Engineer: The target is the fluoride-specific ion channel FluC from Cyanophyceae, or possibly one domain of it: MLDLGMRGAIAISLGAVFGALSRYFVTLLFNLLFTTTFPLGTFVINLTGCIGIGFVTTLLGAQLTSLSPDVKLLLVTGFMGSYTTFSTYGLETFALLQSAQTGRAIAYWLGSAVAALPCVYLGVSLARWGQSL

The starting minibinder is: LELFKRLLRRQIRKFRRAIRKLRRKLREVRRRGGPNAPEEAHAITVEIQMYQPRLMFLEEVEAVVDAQEAA

Modelled complex:
């Protein structure tokens, strides 16, 4: 018999499986389309994650009384935890510097950071627009 | 499915060519020498290491696709 703590662990695990699979698919897509050392896959993954977290947290804030805590664990802790990556972003920036691609390193490093907030704002805005329908 | 396989194999060849070009450049830098050769060789080596995991990833996908056709 599952208790509430076990349900939380199952919810996180299911979210993490789909988050990791989504990241895998996006990485595959970018490797099929581009032959480049610039980390387009991680860039898109992290920025779409920013849109996603803005969207999900806005919906969950509006839906708290109608949704179980398990849904928050699945979507935020599980899915977003395995989908986006800060450590890979850091490592890829370092690799660009070490390969003497300093211009690309600065663009990726600062470009990702600057774009993150507008992407979160977009996700929030989409959730609010969807709630007004 | 056949289009996916063609794109996959095309990309694998593109990554292999990129790595071969860099390996030739690395050999040239090492043969030429000079005061900047160690730094230049290191940068090329890191660039190869940036391509290598992407190539290995695509080769693993190709192996899965080829195994499914054999079954």
């Amino acid at each position: 018999m599952l208790d509430l703590g076990m349900r939380g662990a199952i919810a996180i695990s299911l979210g993490a499986v789909f988050g990791a699979l989504s990241r895998y698919f996006v990485t595959l897509l970018f490797n099929l389309l581009f032959t480049t050392t610039f980390p387009l896959g991680t860039f898109v993954i992290n920025l779409t994650g920013c849109i996603g977290i803005g969207f999900v947290t806005t919906l969950l804030g509006a839906q708290l009384t109608s949704l179980s805590p398990d849904v928050k664990l699945l979507l935020v802790t599980g899915f977003m935890g395995s989908y986006t990556t800060f450590s890979t972003y850091g490592l890829e920036t370092f690799a660009l510097l070490q390969s003497a691609q300093t211009g690309r390193a600065i663009a990726y490093w600062l470009g990702s950071a600057v774009a993150a907030l507008p992407c979160v704002y977009l996700g929030v805005s989409l959730a609010r627009w969807g709630q007004s329908l | 499915l056949e289009l996916f396989k063609r794109l996959l194999r095309r990309q694998i060849r593109k990554f292999r060519r990129a790595i071969r070009k860099l390996r030739r450049k690395l050999r040239e830098v090492r043969r030429r020498g000079g005061p900047n050769a160690p730094e230049e060789a290191h940068a090329i080596t890191v660039e190869i290491q940036m391509y290598q995991p992407r190539l290995m990833f695509l080769e693993e996908v190709e192996a899965v696709v080829d195994a499914q056709e054999a079954a």

Analyst: All structures and effects here come from computation, with none measured by experiment.

Engineer: What happens with F4Y in the binder's first helix, plus M50V and V61K in its second?

Analyst: Predicted affinity is lower. Tyr4 still rests on target Leu32, and Lys61 gains a hydrogen bond to target Tyr24. However, Met50 reached target Thr37, Ala95 and Leu96, whereas the shorter valine reaches only Thr37. That lost packing may be the cost, though the substitutions are not separated.

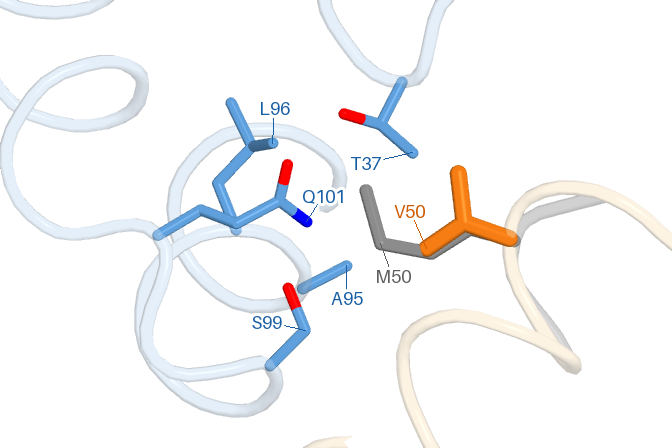
M50V near target Thr37, Ala95 and Leu96, with the old side chain gray, the new one orange and the target blue. Throughout, dashed lines are the polar contacts of just the one model drawn; the text follows the consensus of the predictions, so the two can differ.

Engineer: How about K14R and F15H in the first helix, with R54P in the second?

Analyst: Predicted binding is essentially unchanged, so the starting design remains the current lead. Arg14 and His15 lie against target Thr35, as their predecessors did. Pro54 gives up arginine's hydrogen bonds to the target backbone at Thr36 and Thr37, and binder Gln11 loses its backbone bonds too, with surprisingly little net effect.

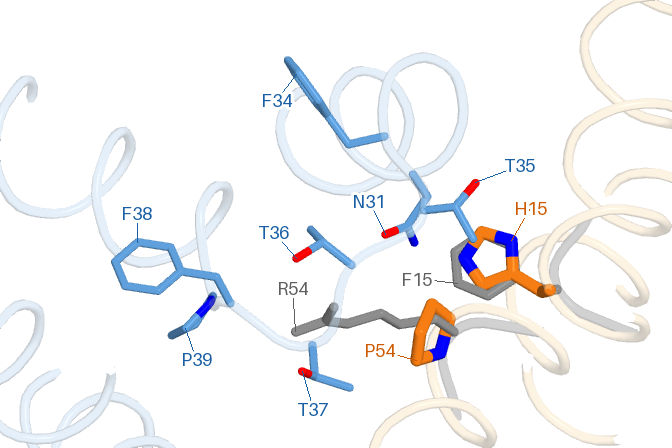
R54P and F15H beside target Asn31, Thr35, Thr36 and Thr37.

Engineer: And V61L alone, late in the second helix?

Analyst: Computed binding goes up, making this the current lead. Valine only grazed target Tyr24 and Leu28, while the longer leucine settles against Leu28, a plausible hydrophobic gain. Binder Arg54 also picks up hydrogen bonds to target Asn31 and the Phe34 backbone.

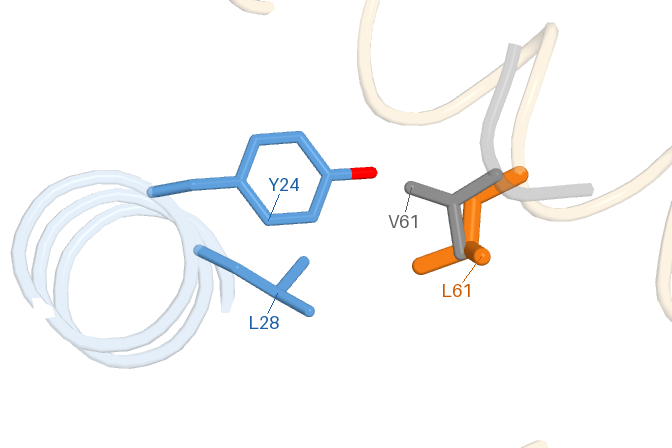
V61L next to target Tyr24 and Leu28.

Engineer: What do L7M, E47D and L61V do?

Analyst: Predicted affinity is far lower, and the binder cannot be placed reliably. Its Leu7 had only brushed target Leu32, and its Glu47 target Thr37, Ser99 and Gln101. Reverting position 61 undoes the previous substitution, but the old contacts do not explain so large a drop.

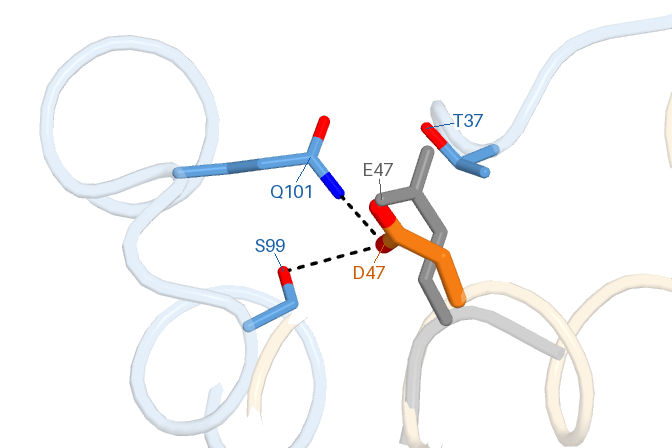
E47D near target Thr37, Ser99 and Gln101.

Engineer: What about Q11A, K14R and F57Q?

Analyst: Predicted binding is improved, and all three pass into the current lead. Ala11 drops glutamine's hydrogen bonds to the backbone of target Asn31 and Phe34. Arg14, however, bonds to target Thr35 and the backbone of Asn31 and Leu32, which lysine did not. It made no such bonds beside Gln11 earlier, so alanine may give it room. Gln57 trades phenylalanine's packing on target Tyr24 and Leu28 for a hydrogen bond to Asn31.

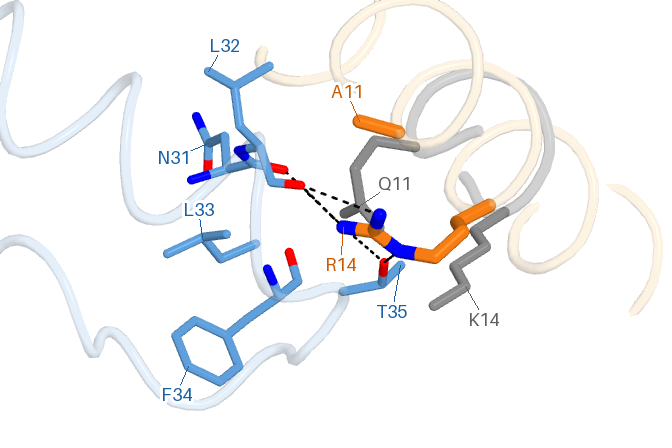
Q11A and K14R beside target Asn31, Leu32, Phe34 and Thr35.

Engineer: Suppose the design takes L8A, R14L and Y51W.

Analyst: That is computed to be strongly unfavorable. Leu14 still touches target Thr35, but its side chain cannot make arginine's hydrogen bonds, and Ala8 hardly reaches target Leu32. Trp51, in the second helix, covers target Thr35, Thr36 and Thr37 as tyrosine did, so I suspect the first-helix losses.

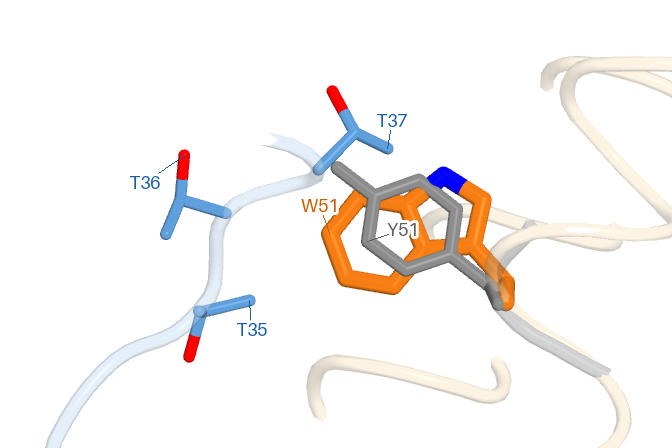
Y51W against target Thr35, Thr36 and Thr37.

Engineer: How does a design with F15W, Q57G and L61A fare?

Analyst: Computed binding goes down sharply. Trp15 adds a hydrogen bond to the backbone of target Asn31, and Ala61 still meets target Leu28. But Gly57 loses glutamine's bond to Asn31, and binder Tyr51 slips off target Thr35 and Thr36. Glycine may also loosen the helix, though no single cause is established.

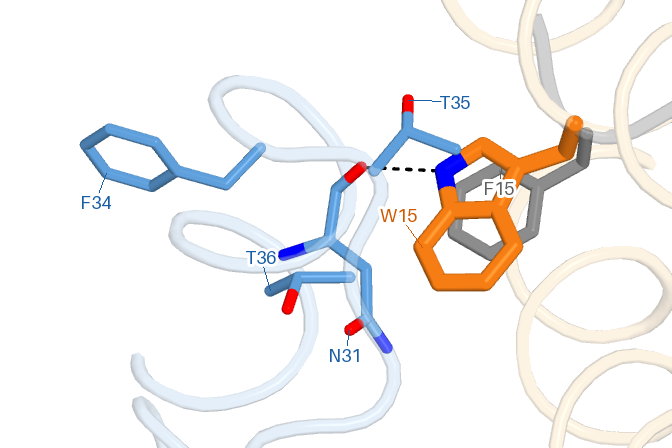
F15W near target Asn31, Phe34, Thr35 and Thr36.

Engineer: What does L8Q do by itself?

Analyst: It is expected to reduce affinity. Leu8 sat against target Leu32, whereas glutamine only skims it, and binder Arg54 loses its bond to target Asn31. A polar amide is probably a poor partner for that leucine.

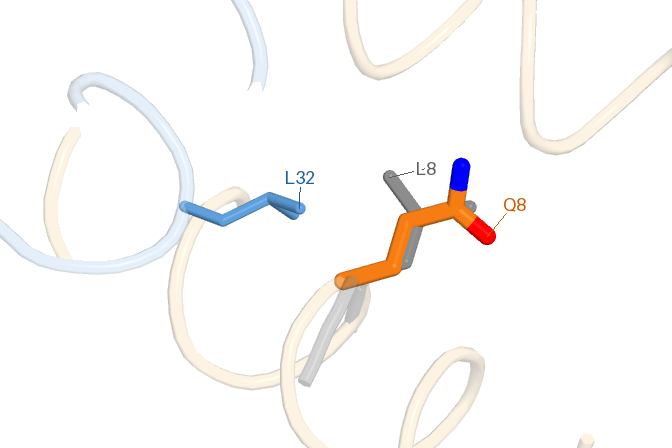
L8Q beside target Leu32.

Engineer: And F4K, R14Q and A43P together?

Analyst: Predicted binding is reduced. Lys4 abandons phenylalanine's contact with target Leu32. Gln14 stays against target Thr35 without arginine's hydrogen bonds, perhaps because it is too short. Pro43, in the second helix, keeps alanine's contact with target Ser99 and adds Ala100, so the first helix is the likelier problem.

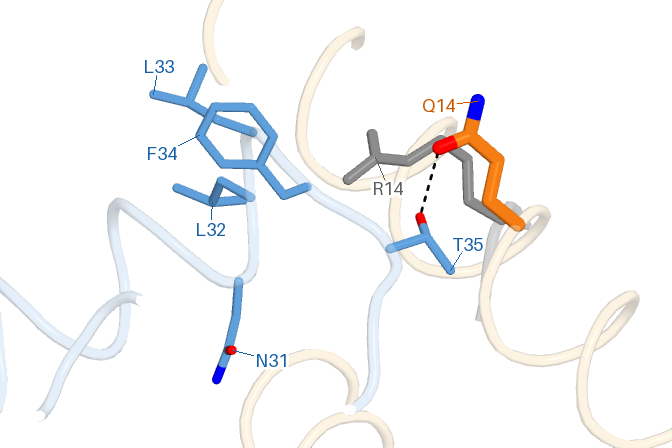
R14Q near target Asn31, Leu32 and Thr35.

Engineer: What about R54P alone?

Analyst: Predicted affinity is about level, and the current lead stays. Proline remains against target Asn31 but loses arginine's hydrogen bonds to it and to the Thr36 backbone. Binder Gln57 gains a bond to the backbone of target Tyr24 and packing on Leu28, which may compensate.

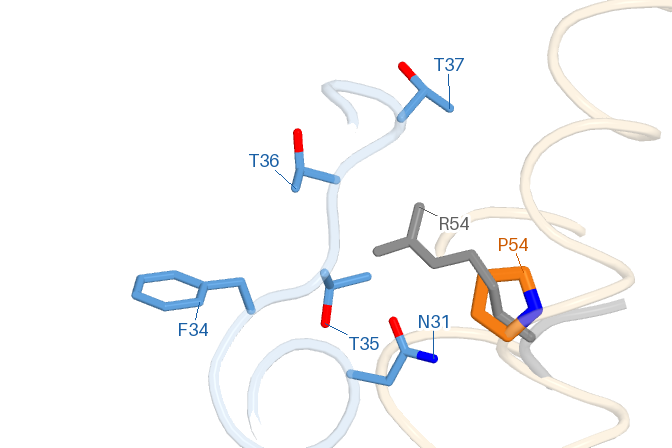
R54P near target Asn31, Thr36 and Thr37.

Engineer: And A43P alone?

Analyst: Predicted binding is effectively unchanged, so it is not kept. Proline adds target Ala100 to the Ser99 contact without evident benefit. This suggests that F4K, R14Q or both caused the earlier decline.

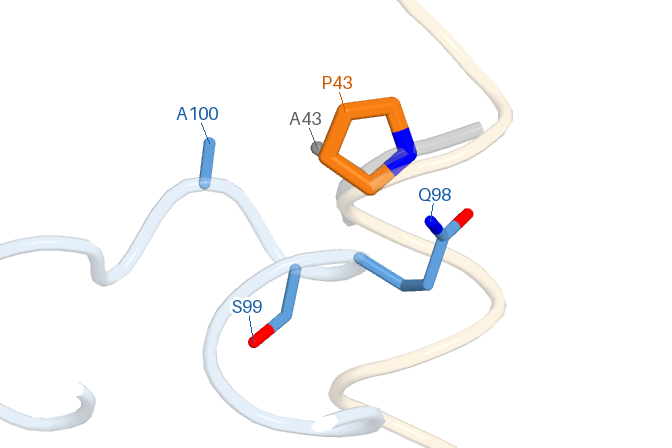
A43P beside target Gln98, Ser99 and Ala100.

Engineer: What if R54P comes with L58V and L61V?

Analyst: Predicted affinity is higher, and this becomes the current lead. Pro54 again rests on target Asn31, and Val58, like leucine, makes only glancing contact. Val61 meets target Tyr24 as well as Leu28. Binder Gln57 gains the Tyr24 backbone bond and contact with target Thr27, while binder Arg14 adds a bond to the target's Phe34 backbone. Smaller side chains may let the helix seat more closely, so the preferred size at 61 seems to depend on its neighbors.

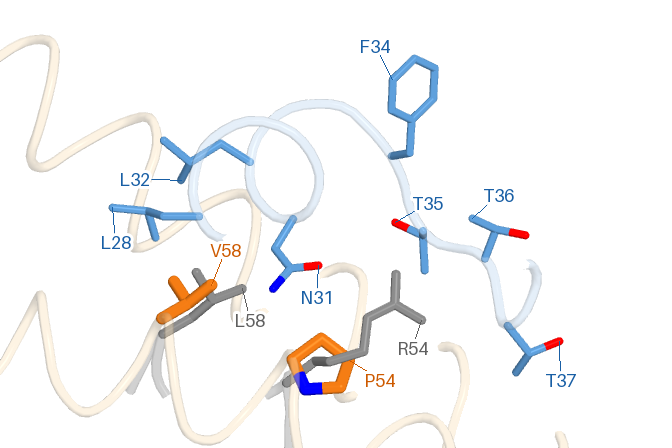
R54P and L58V near target Leu28, Asn31 and Leu32.

Engineer: How about E47Q, P54L and Q57T, all in the second helix?

Analyst: Predicted binding is greatly reduced, with no trustworthy model of the complex. Glu47 was peripheral and Pro54 touched target Asn31, while Gln57 bonded to Asn31 and the backbone of target Tyr24 and Leu28. Threonine may be too short for that role, but new contacts cannot be judged.

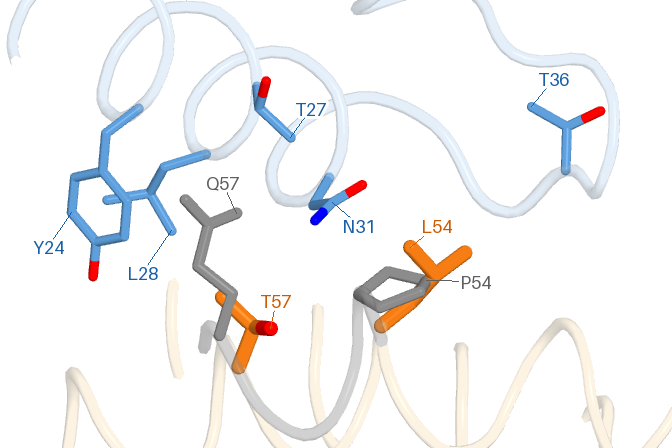
Q57T and P54L near target Tyr24, Thr27, Leu28 and Asn31.

Engineer: Does A43P behave differently on the current lead?

Analyst: No, computed binding holds about steady. Proline again extends the contact from target Ser99 to Ala100, and alanine is retained.

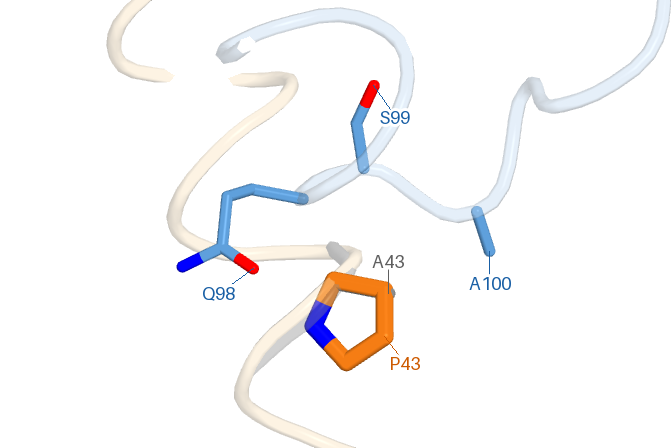
A43P next to target Ser99 and Ala100.

Engineer: What does M50W do?

Analyst: It is computed to be unfavorable. Tryptophan keeps target Ala95 and reaches Leu91, but gives up methionine's contacts with Thr37 and Leu96. Binder Val46 also loses Ala95, and binder Arg14 its bond to target Phe34. Considering the valine design too, a long, flexible side chain seems to fit better than a short or bulky one.

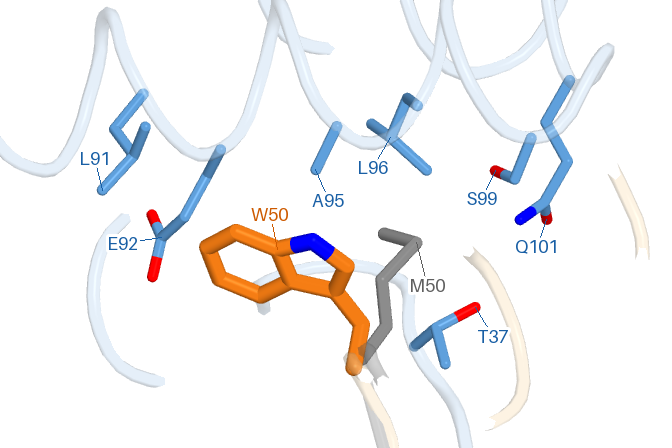
M50W among target Thr37, Leu91, Ala95 and Leu96.

Engineer: And F15H, A43P and E62A?

Analyst: Predicted binding is roughly unchanged, so the current lead stands. His15 keeps target Thr35 but loses Asn31, Pro43 adds target Ala100, and position 62 has no lasting target contact either way. Binder Arg14 loses its backbone bonds to Asn31 and Phe34 while keeping those to Leu32 and Thr35, so its full network is apparently not required.

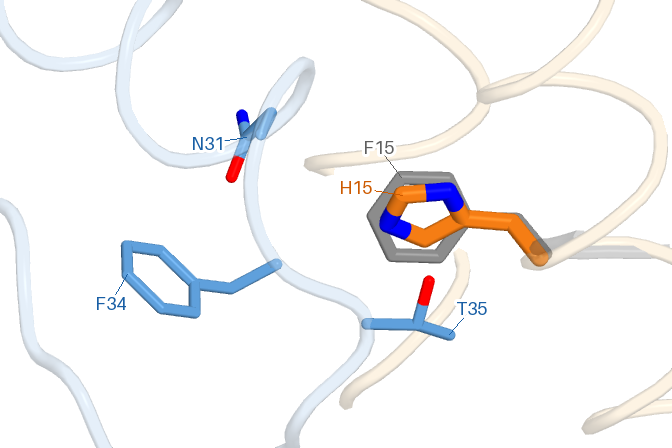
F15H near target Asn31, Phe34 and Thr35.

Engineer: What about A11N, R14K and P54R?

Analyst: Together they are expected to reduce affinity substantially. Asn11 bonds to the backbone of target Leu32, and Arg54 to that of Thr36 and Thr37. Yet Lys14 only leans on target Thr35, with all of arginine's hydrogen bonds gone, and binder Phe15 and Tyr51 lose some packing. Disrupting the Ala11 and Arg14 pair is a plausible cause, though not an isolated one.

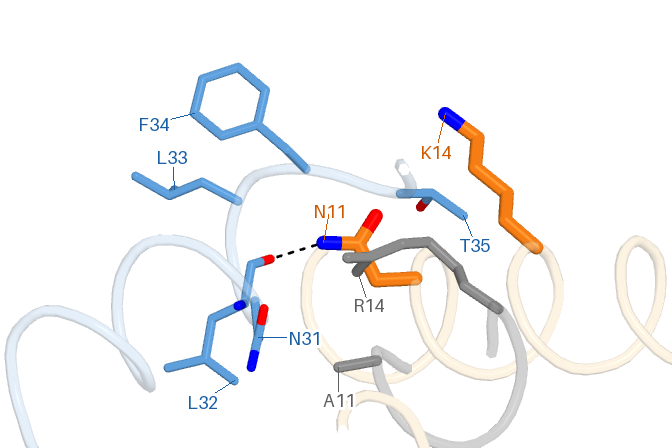
R14K and A11N beside target Asn31, Leu32, Phe34 and Thr35.

Engineer: Which design is best overall?

Analyst: The one carrying Q11A, K14R, R54P, F57Q and L58V, with position 61 back at valine. Its modelled interface is confident, and its predicted affinity is far higher than at the start: LELFKRLLRRAIRRFRRAIRKLRRKLREVRRRGGPNAPEEAHAITVEIQMYQPPLMQVEEVEAVVDAQEAA

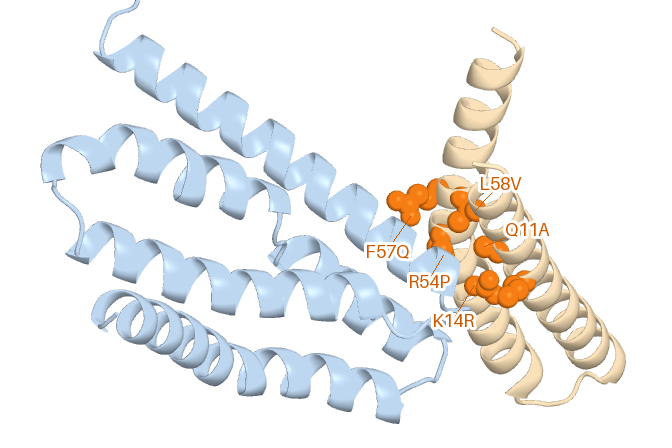
The final complex, with the target pale blue, the binder pale orange and side chains that differ from the start as orange spheres.

Engineer: So what does this target want from a binder?

Analyst: The predictions favor hydrogen bonds around target Asn31, flanked by hydrophobic packing. On the binder's first helix, that means Arg14 beside a small Ala11, reaching the target backbone and Thr35, with nonpolar Leu8 on target Leu32 and an aromatic ring at 15 on Thr35.

On the second helix, they favor Gln57 bonding to target Asn31 and the nearby backbone, with compact Pro54, Val58 and Val61 around it. Flexible Met50 spans target Thr37, Ala95 and Leu96, and Tyr51 covers the threonine loop. Binder His42, Ala43 and Val46 meet the target around Gln98 and Ser99, with proline tolerated at 43.

The clearest things to avoid are glutamine at 8 and tryptophan at 50. Replacing Arg14 or shortening Gln57 also accompanies lower predicted affinity each time, though always alongside other substitutions.